# Side-chain replacements in a minibinder for a glutathione S-transferase family protein

Our target is a glutathione S-transferase family protein from Rhodobacterales.

Target sequence: MSSFDFYFARSGNSLRAAIALELAEVPVRRHLLDLSTAEHNNDWFKKITPAGHVPVLHIHQKDGRDLVLTQSGAIMDHVLGERRPELWPENTLDRANCTAMVHNAISDIAVQNTLARYLAHEPNAANLVLERMWTSLYAAFGPLQNAPYLCGDTPTIADFAHFPVVYMRAPHLRSIPRAAHVIKWLDRMAQTDPVATAIEYAGVQIKG

Starting binder: MARRFDDDDDEDYEKFKRKAREIQREAEEAAESADDDSDDSREEREEIYEDALDEMESAWAEYFFARLSK

Structure prediction before any mutation:
């Protein structure tokens, strides 16, 4: 039986991995790092992962093999792929679209979110990055006008991949009547037990 | 007549682009006024830039999601 150490912070990427762990019902030893004191740069954490990034899932197999698994999307695939296969569409083209949506959430939204924050002291550059991020967010959320989830009538890995960064934007969207379909989706997602539990320990505190 | 809808869309984009540039300029000016080596000034500059980032996000949220309804 494998055992797991989960290293995380209150960040969108960590929340994505935390949601996956709760959906998979995988018990983990939780290790909260404080990014405000740069704990992720400490020597002890750099020995686990030299890049010093969170989230990390350290997997210990009973035969003594282990893996330090990085990347929130890879953690999702690993813990959910066999445990919750219904989160991927069965139809080949629907699955391809769902996979494209997961890449949108990570590569076109989450990466841009992180980059904009790193570039905050360069407002012109940060603004260009934000324009790209909001373009991708807007395009990804068109389907919610006709369906309760991003890929149809049931949630998929695409919904859980998008949730953290869009949840962080709830204060910006809640005051916009024409964004109500996104807010309804956020509320629906946040009220499910696995997501609510993950928000409690790994969610970024949002204003209002 | 149909060109007015296209012109309105272009005008909205340029309006919010100018709004974002104004937020940028105001943040740079405020940060310049707080520019010394003290820890208090560095924290003030960081807060100025984080507030500007938040305002830029609100501007883009309004542009993109108000546009959906037009």
């Amino acid at each position: 039986m494998s055992s797991f150490d989960f290293y995380f912070a209150r960040s969108g990427n960590s929340l994505r991995a935390a949601i996956a762990l709760e959906l998979a019902e995988v018990p983990v030893r939780r290790h909260l790092l404080d990014l405000s004191t740069a704990e992720h740069n400490n020597d002890w954490f750099k020995k686990i992962t030299p890049a010093g990034h969170v989230p990390v899932l350290h997997i210990h197999q009973k035969d003594g093999r282990d893996l330090v698994l990085t990347q929130s999307g890879a953690i999702m695939d690993h813990v959910l792929g066999e445990r919750r296969p219904e989160l991927w569409p069965e139809n080949t083209l629907d699955r391809a679209n769902c996979t494209a949506m997961v890449h949108n959430a990570i590569s076109d939204i989450a990466v841009q979110n992180t980059l904009a924050r790193y570039l905050a002291h360069e407002p012109n550059a940060a603004n260009l990055v934000l324009e790209r991020m909001w373009t991708s967010l807007y395009a990804a959320f068109g389907p919610l006008q006709n369906a309760p989830y991003l890929c149809g009538d049931t949630p998929t890995i695409a919904d859980f991949a998008h949730f953290p960064v869009v949840y962080m934007r709830a204060p910006h969207l809640r005051s916009i009547p024409r964004a109500a379909h996104v807010i309804k989706w956020l509320d629906r997602m946040a009220q499910t037990d696995p997501v609510a539990t993950a928000i409690e320990y790994a969610g970024v505190q949002i204003k209002g | 007549m149909a060109r007015r809808f296209d012109d309105d869309d272009d005008e909205d984009y340029e309006k919010f682009k100018r709004k974002a540039r104004e937020i940028q300029r105001e943040a740079e000016e405020a940060a310049e006024s707080a520019d010394d080596d003290s820890d208090d000034s560095r924290e003030e500059r960081e807060e100025i830039y984080e507030d500007a980032l938040d305002e830029m996000e609100s501007a883009w949220a309004e542009y993109f999601f108000a546009r959906l309804s037009k």

Nothing here was measured at the bench; the structures and the effects on binding are all computational predictions.

## 1. S69T

Following S69T, the binder was predicted to hold the target about as tightly as the baseline, our best design so far, which at this point was the starting sequence. Ser69, at the end of the binder's second helix, rested against the target's Arg178. Threonine formed a hydrogen bond with that arginine, but the exchange of one small hydroxyl side chain for another apparently mattered little. We kept serine.

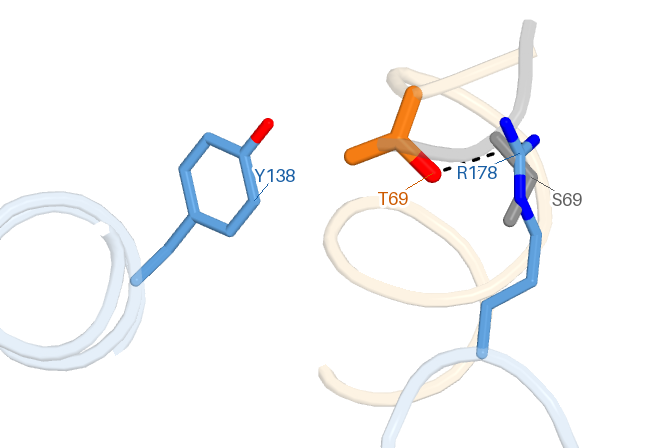
S69T near the target's Tyr138 and Arg178, with the old side chain in gray, the new one in orange and target residues in blue. Here and below, any dashes link polar atoms that lie close in one sampled model; the discussion ignores those that don't recur across predictions.

## 2. E28F

Consider E28F: predicted affinity was neither clearly raised nor lowered. Glu28, in the first helix, only grazed the target's Pro123. Phenylalanine settled against the proline, a natural partner for an aromatic ring, but the binder's Met56 lost its own contact there. The ring may simply have traded one contact for another, and the baseline stood.

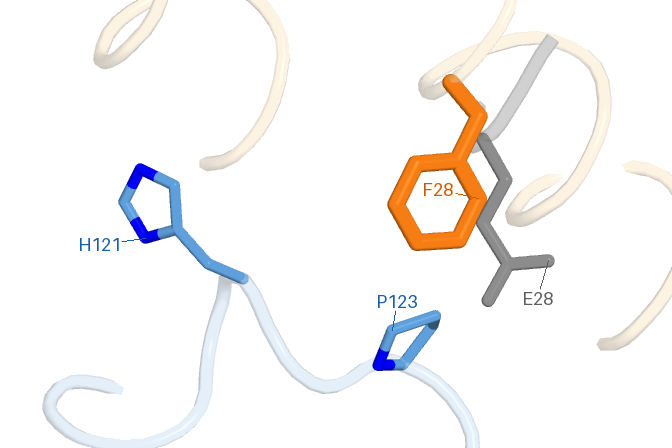
E28F beside the target's His121 and Pro123.

## 3. E57D

The calculations placed E57D above the baseline. Glu57, midway along the second helix, made a salt bridge with the target's Arg169 and a hydrogen bond with Trp134, while touching Leu130 and His172. Aspartate, one carbon shorter, preserved both polar links and lay against Leu130 and Arg169.

Its neighbors shifted too. The binder's Asp54 left the target's His172 for a salt bridge with Arg117, and Glu62 replaced Ser58 as a hydrogen-bond partner of the histidine. Perhaps the shorter acid let this polar network settle more comfortably. This candidate became the baseline.

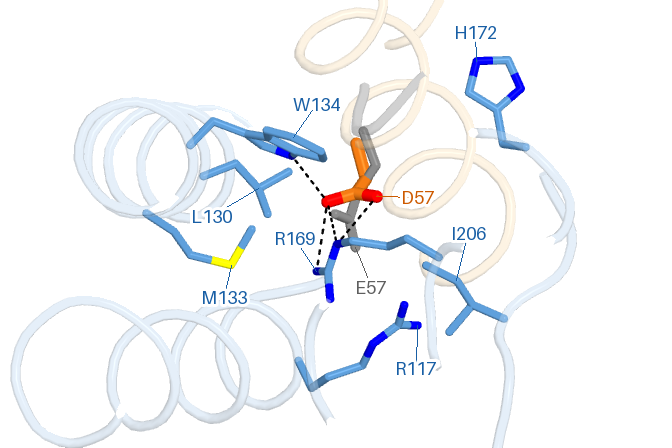
E57D among the target's Arg117, Leu130, Trp134, Arg169 and His172.

## 4. L53I + D57L + F65D

Our model estimated that L53I + D57L + F65D greatly diminished binding. It found no reliable placement for the binder, so we can only reason from the old contacts. Leu53 had rested on the target's Ala116, Arg117 and Leu130, and isoleucine changed its shape. Leucine at 57 could not supply the bonds to Arg169 and Trp134. And aspartate at 65 put a charge where phenylalanine had occupied a largely hydrophobic pocket, lined by the target's Tyr138, Phe141, Leu173, Ile176, Ala179 and Val182.

The last two replacements look especially costly, but none was tested alone. We kept none of them.

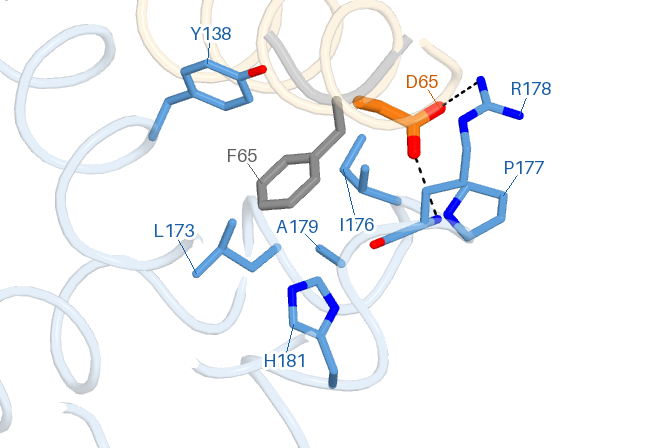
F65D with the target's Tyr138, Leu173, Ile176, Arg178 and Ala179.

## 5. Y13M + E46Q + Y49L

In the Y13M + E46Q + Y49L candidate, modelled binding was about as strong as in the baseline. Tyr13, in the first helix, had only brushed the target's Glu131, and Glu46, in the second, had touched His121. Neither replacement held a lasting contact. Leucine at 49 kept the target's His121 but gave up tyrosine's contacts with Ala120 and Pro123.

Meanwhile the binder's Gln24 gained a hydrogen bond to the target's Asn127, and Ala27 met Pro123. These gains may have compensated, or this edge of the interface may be forgiving. The baseline stayed.

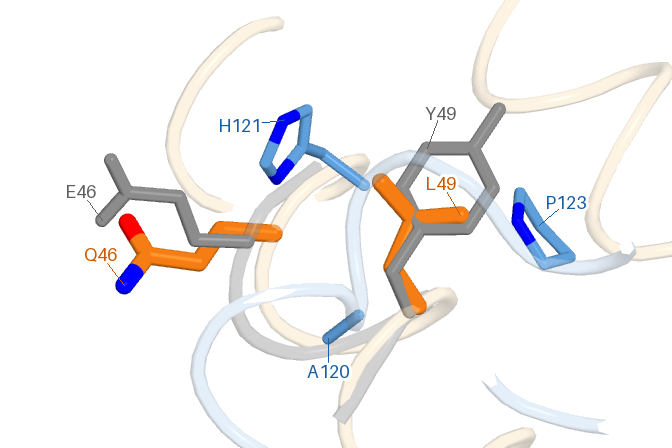
Y49L and E46Q near the target's Ala120, His121 and Pro123.

## 6. W60N

W60N was evaluated for its effect on binding, and the prediction was favorable. Trp60, in the second helix, had spread across the target's Asn127, Leu130, Glu131 and Trp134, with a hydrogen bond to Asn127. The much smaller asparagine kept that bond and still touched Leu130 and Trp134. The binder's Met56 also regained the target's Pro123.

Why would less side chain help? One possibility is that the indole crowded the interface, while a compact amide supplied the same hydrogen bond in less space. We carried Asn60 forward alongside Asp57.

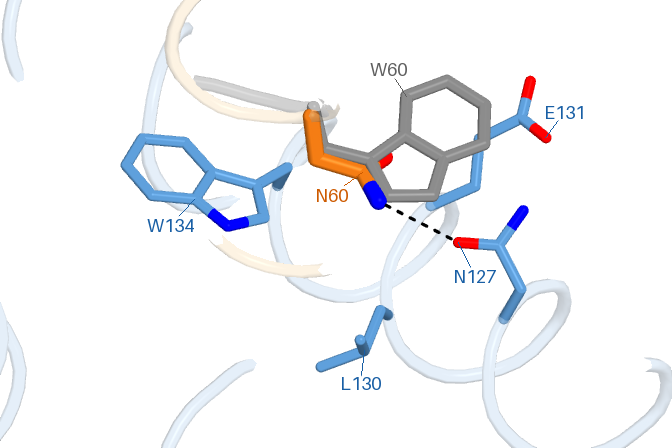
W60N facing the target's Asn127, Leu130, Glu131 and Trp134.

## 7. K70E

With K70E, the binder was expected to bind about as tightly as the baseline. This reversed the charge of its last residue, but neither lysine nor glutamate made a persistent contact with the target, which probably explains the indifference. Lysine stayed.

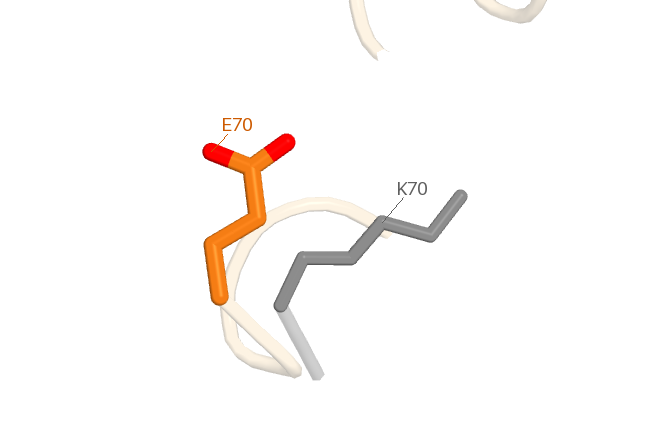
K70E, with no target residue close enough to be drawn.

## 8. R4P

For R4P, predicted affinity was essentially unchanged. Position 4 lay in the loop at the binder's other end, where neither arginine nor proline engaged the target. Proline restricts the backbone, but that seemed to matter little here, and we kept arginine.

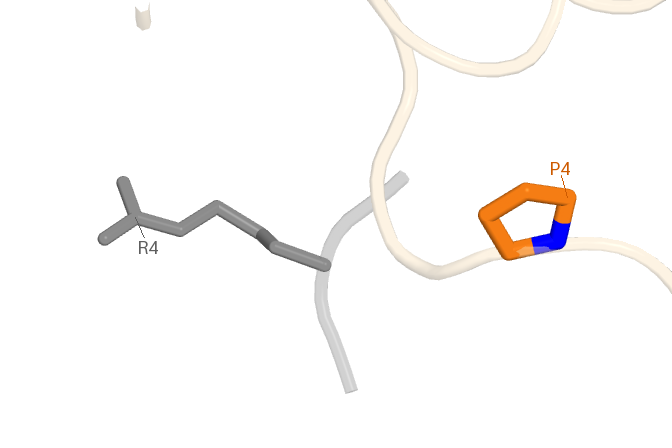
R4P, with the old binder laid onto the new pose and no target residue close enough to be drawn.

## 9. A61M

The calculations put A61M level with the baseline. Ala61, in the second helix, touched only the target's Trp134. Methionine, long and flexible, also reached Arg169, His172, Leu173 and Ile176. But notice what happened one turn along the binder: Phe65 gained the target's Trp134 while losing Ile176 and Arg178. The two side chains may have competed for space, cancelling any benefit. The baseline kept alanine.

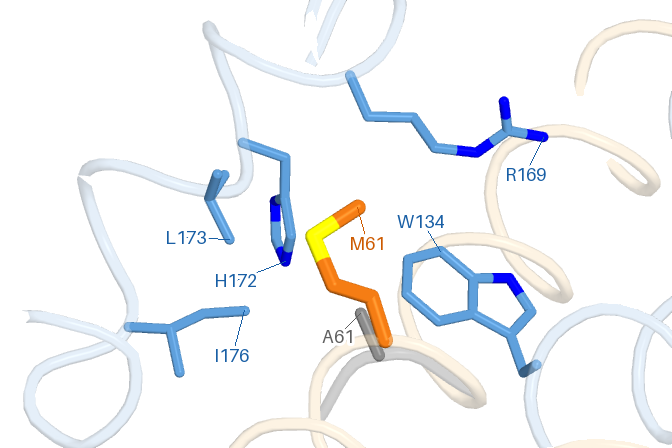
A61M among the target's Trp134, Arg169, His172, Leu173 and Ile176.

## 10. F64I

Our model estimated that F64I sharply weakened binding. Phe64, in the second helix, lay across the target's Trp134, Thr135 and Tyr138. Isoleucine still reached both aromatic residues but lost Thr135. Elsewhere, the binder's Asp54 exchanged its salt bridge to Arg117 for a hydrogen bond to His172, and Glu62 lost its bond to that histidine.

Both side chains are hydrophobic, so shape is the likely explanation: a short, branched group cannot cover this surface as a flat ring does. Phenylalanine stayed.

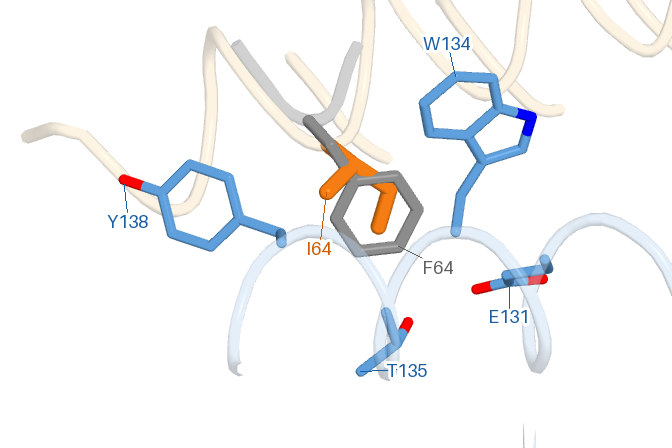
F64I against the target's Glu131, Trp134, Thr135 and Tyr138.

## 11. F16Y + A61M + F65I

In the F16Y + A61M + F65I candidate, predicted binding was stronger than in the baseline. In the first helix, tyrosine at 16 kept phenylalanine's contact with the target's Glu131 and added a hydrogen bond to Asn127, something its hydroxyl makes possible. Met61 again reached beyond Trp134 toward Leu173 and Ile176. Isoleucine at 65 remained in the hydrophobic pocket, giving up the target's Tyr138 and Val182 and gaining Trp134, while the binder's Arg67 came against Tyr138.

Recall that A61M alone had been neutral. A smaller residue at 65 may have accommodated it better, or the new hydrogen bond may have supplied the gain; we cannot separate these possibilities. All three replacements entered the baseline.

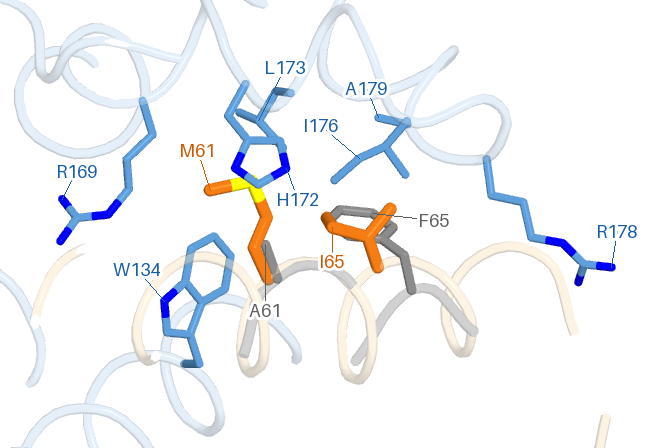
F65I and A61M with the target's Trp134, His172, Leu173, Ile176, Arg178 and Ala179.

## 12. R67K

When R67K was evaluated, the computed verdict was neutral. Near the end of the second helix, lysine leaned on the target's Tyr138 just as arginine had, suggesting that either long, basic side chain could serve. The backbone of the binder's Leu68 gained a hydrogen bond to the target's Gln145, while Glu50 lost its salt bridge to Arg117. We kept arginine.

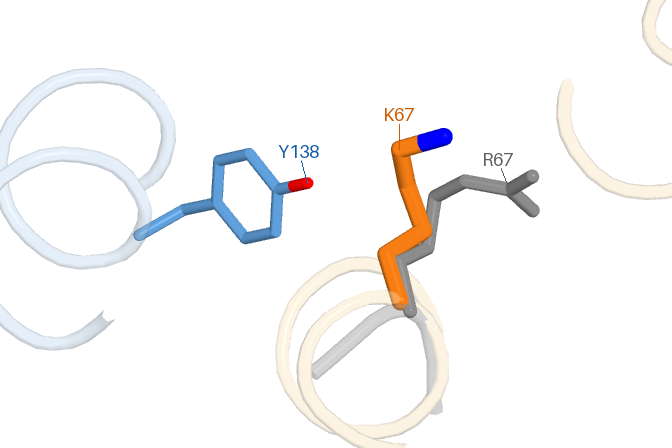
R67K beside the target's Tyr138.

## 13. Q24M + E50Q + M56W

Following Q24M + E50Q + M56W, the binder was predicted to bind far less tightly. Methionine at 24 kept glutamine's contacts with the target's Pro123 and Asn124 and added Asn127. Glutamine at 50 replaced the salt bridge to Arg117 with hydrogen bonds. Tryptophan at 56 left Pro123, hydrogen-bonded to Asn127 and touched Leu130.

Yet in the first helix, Tyr13 lost its hold on the target's Glu131, and Tyr16 lost its bond to Asn127. The bulky indole may have disturbed that helix, and the lost charge pair may also have hurt, but no single replacement can be blamed. The baseline stood.

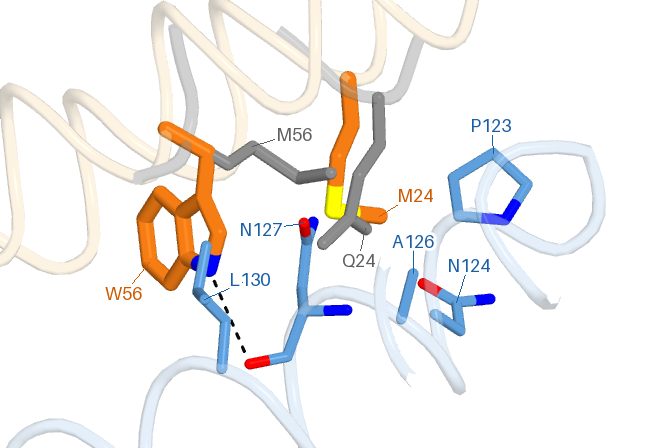
M56W and Q24M near the target's Pro123, Asn124, Ala126, Asn127 and Leu130.

## 14. M56Q

Now consider M56Q, for which predicted affinity was lowered. Met56, in the second helix, touched both Pro123 and Asn127 on the target. Glutamine, similar in length but polar, retained only Asn127. Again the binder's Tyr16 lost its hydrogen bond and Tyr13 its close contact with Glu131, while Ile65 slipped away from the target's Phe141. A flexible, nonpolar side chain at 56 may help seat both helices. We kept methionine.

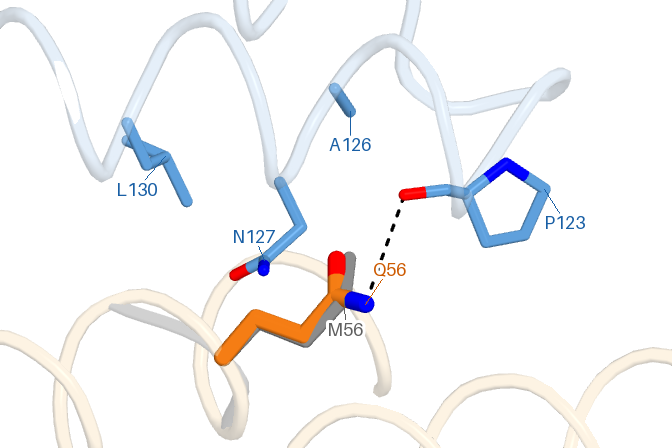
M56Q with the target's Pro123, Ala126, Asn127 and Leu130.

## 15. E46D + M56Q + K70E

The calculations placed E46D + M56Q + K70E far below the baseline. Positions 46 and 70 had lacked stable contacts; now Asp46 hydrogen-bonded to the target's His121, and Glu70 formed a salt bridge with Arg178. However, Gln56 again missed Pro123, the same first-helix contacts disappeared, and the binder's Glu50 lost its salt bridge to Arg117.

M56Q probably contributed, given its result alone, but the contacts do not fully explain the larger drop. The new polar links at the edges did not rescue this candidate, and we set it aside.

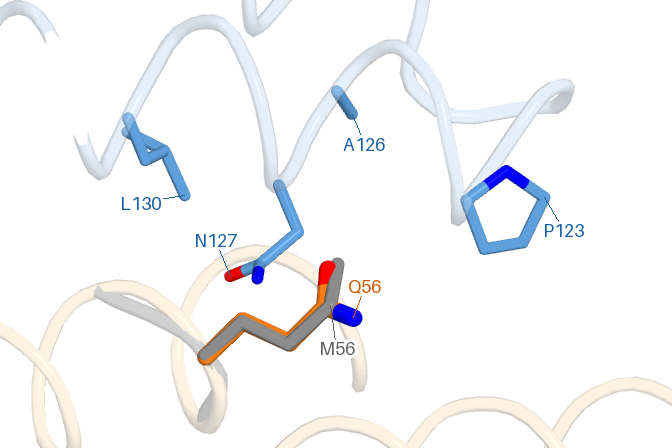
M56Q in this candidate, beside the target's Pro123, Ala126, Asn127 and Leu130.

## What the predictions favor

The best design was candidate 11, carrying F16Y + E57D + W60N + A61M + F65I. It was predicted to bind far better than the starting binder, with a confidently modelled interface.

Final binder: MARRFDDDDDEDYEKYKRKAREIQREAEEAAESADDDSDDSREEREEIYEDALDEMDSANMEYFIARLSK

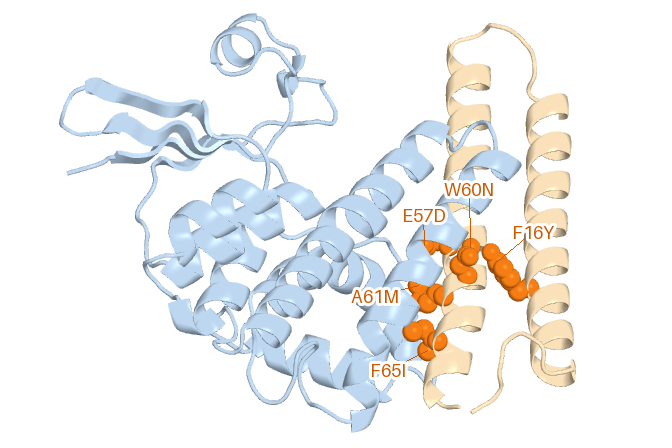
The final complex, with the target in pale blue, the binder in pale orange and side chains that differ from the start as orange spheres.

So what does this target want? The predictions favor a binder whose second helix carries most of the interface. That means a flat aromatic ring at 64 against the target's Trp134, Thr135 and Tyr138, and a flexible, nonpolar methionine at 56 against Pro123. They favor a short acid at 57 for the target's Arg169 and Trp134, and a compact amide at 60 for Asn127.

Methionine at 61 and isoleucine at 65, facing the target's Leu173 and Ile176, were favored as a set with tyrosine at 16, which reached Asn127 from the first helix. The best model also kept the binder's Leu53 against the target's Leu130, and Glu50 and Asp54 paired with Arg117, though their separate contributions remain unknown.

The predictions argue against isoleucine at 64 and glutamine at 56. With less certainty, since these came in groups, they discourage a charge in the pocket at 65, removing the acid at 50 or 57, and a bulky ring at 56. Single replacements at the binder's ends made little predicted difference, and extra contacts alone were no guarantee of tighter modelled binding.